Biochemist: The target is the ferrous-iron efflux pump FieF from Sporotomaculum syntrophicum, possibly just one domain of it, and the binder is a nanobody.

Target sequence: MVALLIVKEAGDLCRNAFDYLLDSKLTDTEEAKIIAVIEKHGDKFKGFHKLKTRKSGNMRHIDFHITVDPYTTALELHEITGCLKKAMWEEFQNTRVNIHVDPVGEEDQ

Starting nanobody: QVQLVESGGGLVQPGGSLRLSCAASGSTFKYNPRGWYRQAPGKQRELVAHILYAGKANYADSVKGRFTISRDNAKNTVYLQMNSLKPEDTAVYYCNENRYFNANRLIDYEGEYVSWGQGTQVTVSS

Where is the site?

Structural biologist: It spans a target helix carrying E31, I35, A36 and E39, a loop with G42 and D43, and the stretch from K46 to L51, with T67, V104 and E107 nearby. Numbering is sequential along each chain, not by an antibody scheme. All structures and binding effects here are computed, not measured.

Biochemist: Each trial modifies the best design so far, the parent sequence. The first is F101V in CDR3. F101 rests against target G42, G47 and F48, and its backbone hydrogen-bonds to that of K46.

Structural biologist: Predicted binding is sharply reduced, and no reliable pose emerges. Valine is probably too short to cover the surface that the glycines leave open and still reach F48.

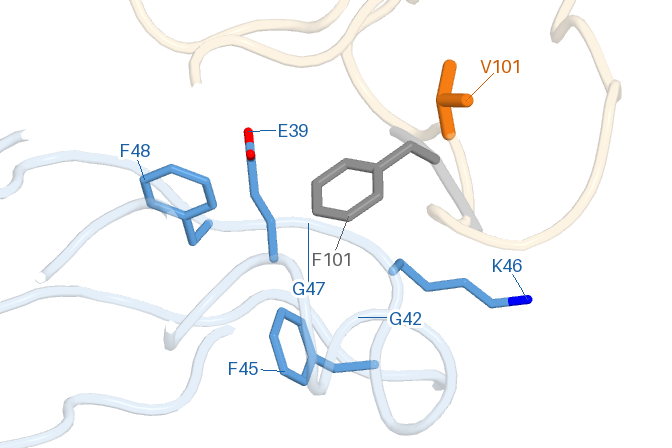
F101V near target G42, K46, G47 and F48, with the old side chain gray, the new one orange and target residues blue. Only one of the repeated predictions is pictured each time, with dashes for its possible hydrogen bonds; the text counts only contacts that most of the models share.

Biochemist: What about L52R+Y53L in CDR2? L52 lies against target E39, while Y53 contacts I35 and makes a backbone hydrogen bond to E39.

Structural biologist: The pair scores far below the parent sequence, with no dependable placement. Arginine might seem a natural partner for glutamate, but its length, or the loss of the neighboring ring, may outweigh any attraction.

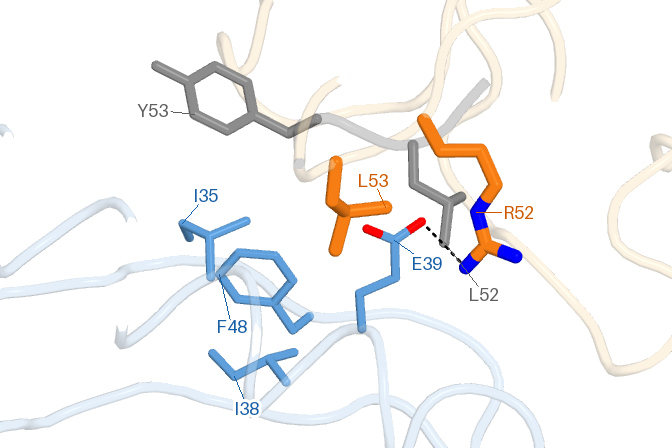
L52R+Y53L beside target I35, E39 and F48.

Biochemist: And R99W+Y100W in CDR3? R99 grazes target K46, G47 and E107. Y100 packs against target K46, T67, V104 and E107, hydrogen-bonding to the last.

Structural biologist: By the model, this variant is less likely to bind, and its pose is uncertain. Two tryptophans may crowd the loop, and they remove both a positive charge near E107 and the tyrosine hydroxyl.

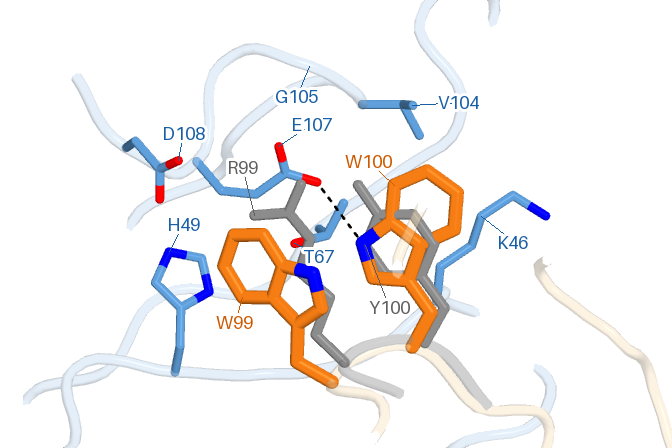
R99W+Y100W among target K46, T67, V104 and E107.

Biochemist: Then Y31V+V114A. In CDR1, Y31 hydrogen-bonds to target E31 and leans on I35, F48 and L51. The binder's V114 has no stable target contact.

Structural biologist: Predicted binding is improved, so this becomes the parent sequence. Yet V31 keeps only part of the packing, mainly on F48, and binder F29 loses target F48 and H49. A114 makes no lasting contact either. The contacts don't explain the gain.

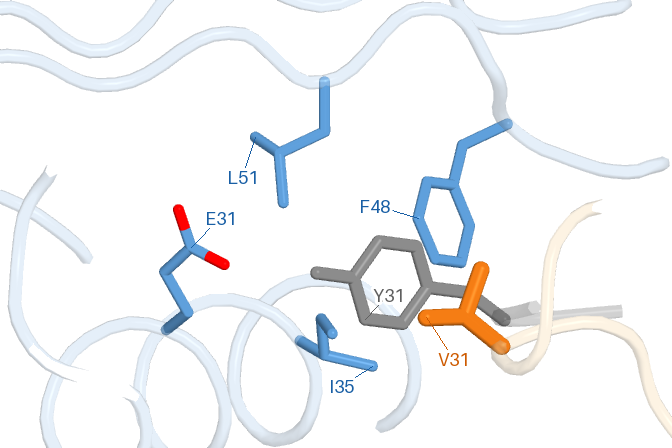
Y31V facing target E31, I35, F48 and L51.

Biochemist: How does A54V+F101E fare? A54 touches target A36 and bonds to E39 through its backbone, and F101 still lies over G47 and F48.

Structural biologist: It underperforms badly in silico and finds no convincing pose. Glutamate puts a charge where a ring was packed, and valine may crowd the helix. The first suspicion fits the F101V result, though this pair cannot separate them.

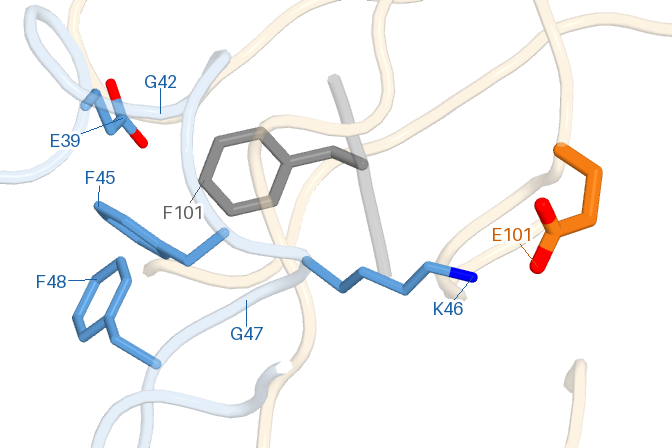
F101E, overlaid on the earlier design's pose, near target G42, K46, G47 and F48.

Biochemist: Take N32Y+R34M in CDR1, where neither original residue holds a steady contact with the target.

Structural biologist: That scores above the parent sequence, and both substitutions are carried forward. Y32 just brushes target F48, M34 has no regular partner, and binder F101 loses its packing on G42. The pair may help shape the binder's loops, but the contacts say little, and neither can be credited alone.

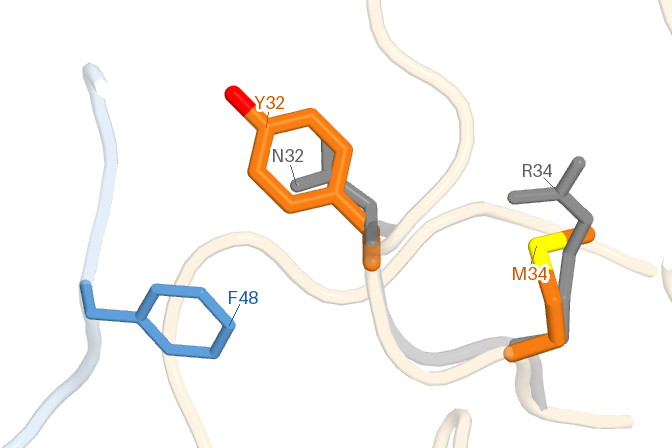
N32Y+R34M with target F48.

Biochemist: What happens with L52E+Y109F? L52 sits against target E39, and Y109 in CDR3 against K46.

Structural biologist: The model makes it much less likely to bind, without a trustworthy pose. A glutamate beside E39 would be expected to repel it, although losing the Y109 hydroxyl near the lysine could also matter.

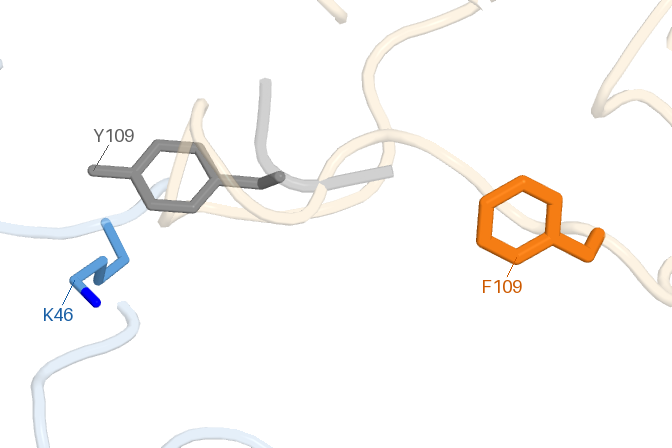
Y109F, overlaid on the earlier design's pose, beside target K46.

Biochemist: Consider F29G+Y100N. F29 currently has no persistent target contact, while Y100 retains its packing and its hydrogen bond to target E107.

Structural biologist: It falls far below the parent sequence in silico, and the complex is poorly defined. Asparagine can hydrogen-bond but probably cannot fill the space between target K46, T67 and V104. Glycine may also loosen CDR1.

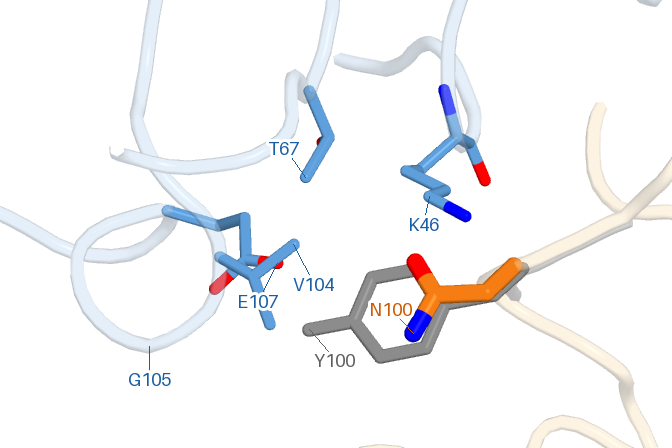
Y100N near target K46, T67, V104 and E107.

Biochemist: And V31Y, restoring the original residue? In this parent sequence, V31 contacts target I35 and F48.

Structural biologist: It outperforms the parent sequence in silico and replaces it. Y31 regains L51 and the hydrogen bond to target E31, and binder F29 now settles against F48, H49 and L51. Tyrosine seems to suit a hydrophobic patch with an acid at its rim. The earlier gain may therefore have come from V114A, though that substitution is never tried alone.

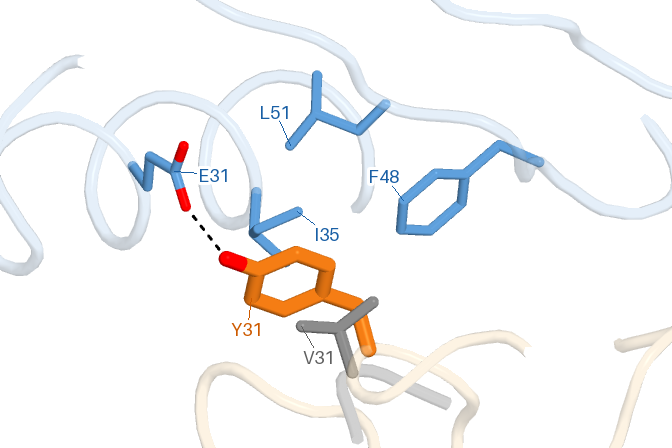
V31Y facing target E31, I35, F48 and L51.

Biochemist: What does F29H do, with F29 lying on target F48, H49 and L51?

Structural biologist: Predicted binding is reduced. H29 keeps none of those contacts steadily, presumably because its smaller, more polar ring is a poorer match for this largely hydrophobic surface.

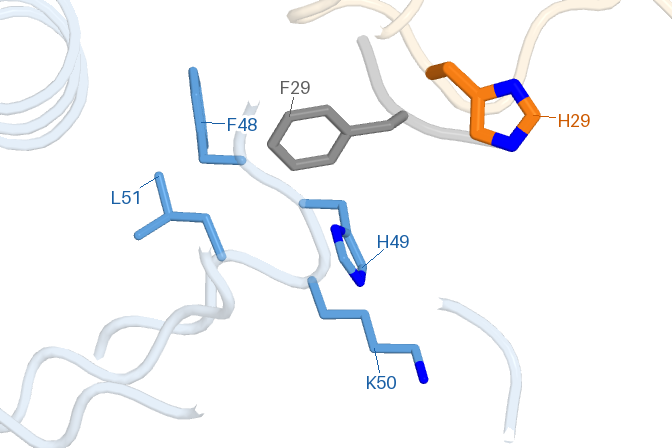
F29H beside target F48, H49 and L51.

Biochemist: Now Y31S+Y100I. Y31 has its restored contacts, and Y100 hydrogen-bonds to the backbone of target G105 as well as to E107, alongside its usual packing.

Structural biologist: This one is far less likely to bind, by the model. S31 only skims target I35, E39 and F48, I100 keeps just K46, and binder F29 loses H49. New hydrogen bonds from binder N104 to target D43 and from binder Y109 to K46 apparently cannot make up for two missing tyrosines.

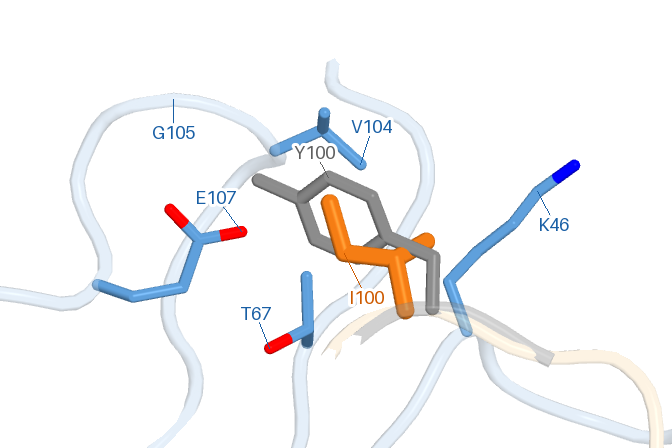
Y100I near target K46, T67, V104, G105 and E107.

Biochemist: How about Y31N+L52G? Y31 spans target E31, I35, F48 and L51, and L52 rests on E39.

Structural biologist: Predicted binding drops steeply, and the model cannot place the binder with confidence. Both substitutions remove nonpolar bulk, which likely leaves the target helix poorly covered.

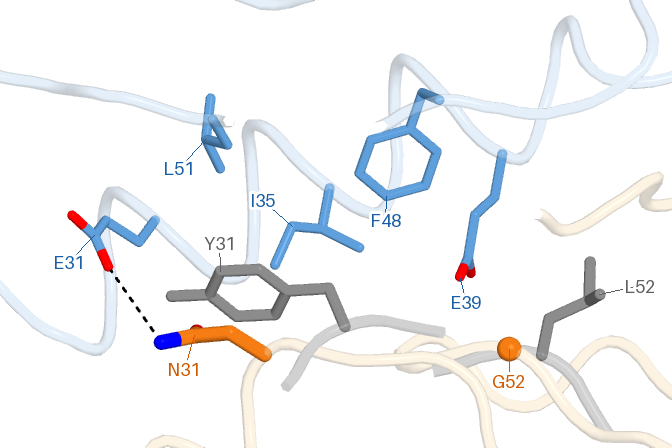
Y31N+L52G with target E31, I35, E39, F48 and L51.

Biochemist: And L52I, at that same contact with target E39?

Structural biologist: It scores below the parent sequence. I52 still packs against E39, so the contacts offer no explanation. Branching closer to the backbone may fit less comfortably here.

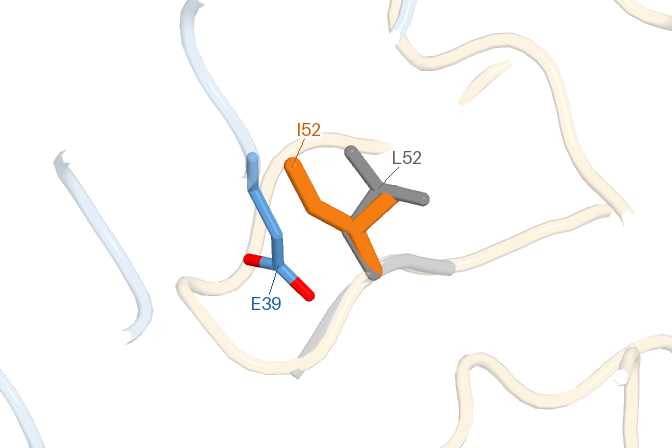
L52I beside target E39.

Biochemist: What about Y32M? Y32 makes only glancing contact with target F48 and H49.

Structural biologist: The variant underperforms by a wide margin in silico. M32 has no steady target contact, and binder F29 loses L51. I infer that the Y32 ring braces CDR1, contributing more than its light contacts suggest.

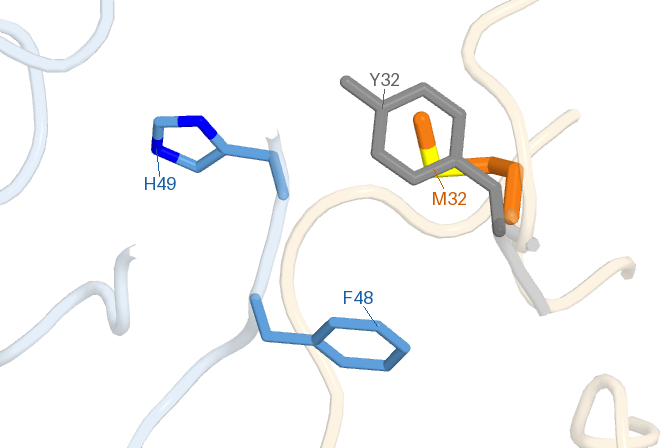
Y32M near target F48 and H49.

Biochemist: Next is Y53I+A103R. Y53 contacts target I35 and bonds to E39 through its backbone. A103 in CDR3 nestles against target G42, with a hydrogen bond between their backbones.

Structural biologist: Predicted binding is greatly reduced, with no credible pose. Arginine may not fit where the backbones come so close. This also replaces the Y53 ring, as Y53L did, so either substitution could be responsible.

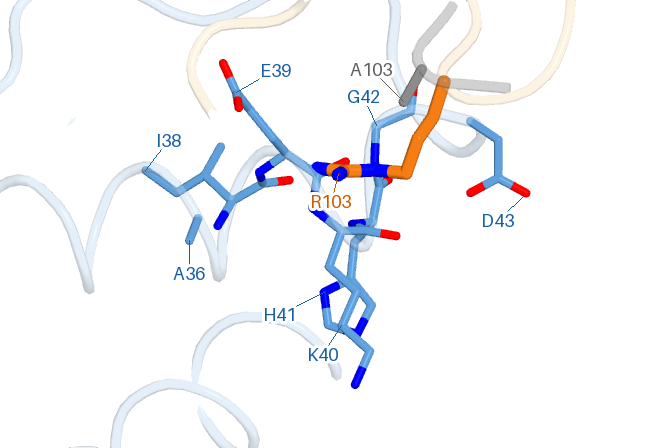
A103R, overlaid on the earlier design's pose, near target E39, G42 and D43.

Biochemist: And A54S? A54 touches target A36 and has its backbone hydrogen bond to E39.

Structural biologist: Predicted binding is essentially unchanged, and the parent sequence stays. S54 keeps the backbone bond and adds another hydrogen bond to E39, but gives up the packing on A36. The two effects may cancel.

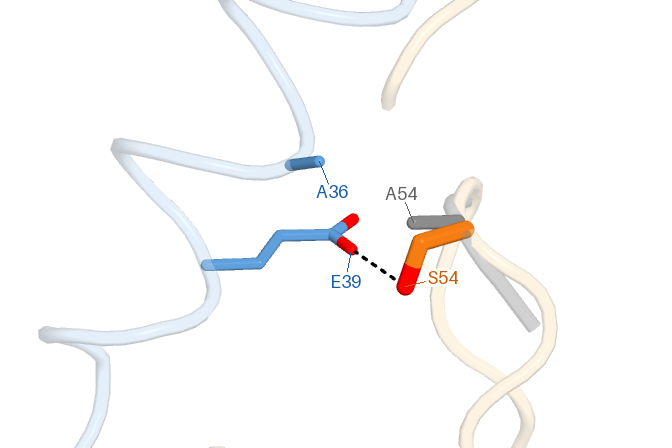
A54S beside target A36 and E39.

Biochemist: Which design is best overall?

Structural biologist: The one obtained with V31Y, which differs from the start by N32Y+R34M+V114A. It scores far above the starting nanobody and has a confidently predicted interface, although none of those three residues makes much direct contact.

Final nanobody: QVQLVESGGGLVQPGGSLRLSCAASGSTFKYYPMGWYRQAPGKQRELVAHILYAGKANYADSVKGRFTISRDNAKNTVYLQMNSLKPEDTAVYYCNENRYFNANRLIDYEGEYASWGQGTQVTVSS

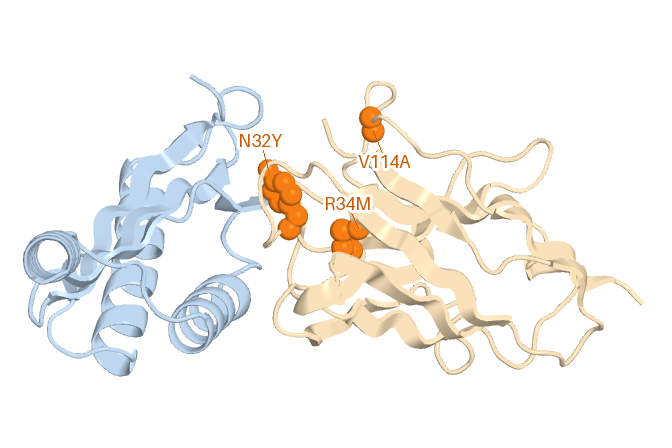
The final complex, with the target pale blue, the binder pale orange and side chains that differ from the start as orange spheres.

Biochemist: So what does this target want from a binder?

Structural biologist: The predictions favor aromatic residues across its exposed patches. Binder F101 covers target G47 and F48, while F29 and Y31 share the surface around F48 and L51, with Y31 also reaching target E31. Y32 appears to support them. Y100 combines packing near target K46, T67 and V104 with hydrogen bonds to G105 and E107, though it is only ever changed in pairs.

Along the target helix, the predictions favor leucine at binder position 52, even over isoleucine, and accept alanine or serine at 54. Y53 and the small A103 look worth keeping, again on paired evidence, as do the backbone hydrogen bonds to target E39, G42 and K46. They argue against shrinking the aromatic side chains, and more tentatively against adding charge at binder positions 52, 101 or 103.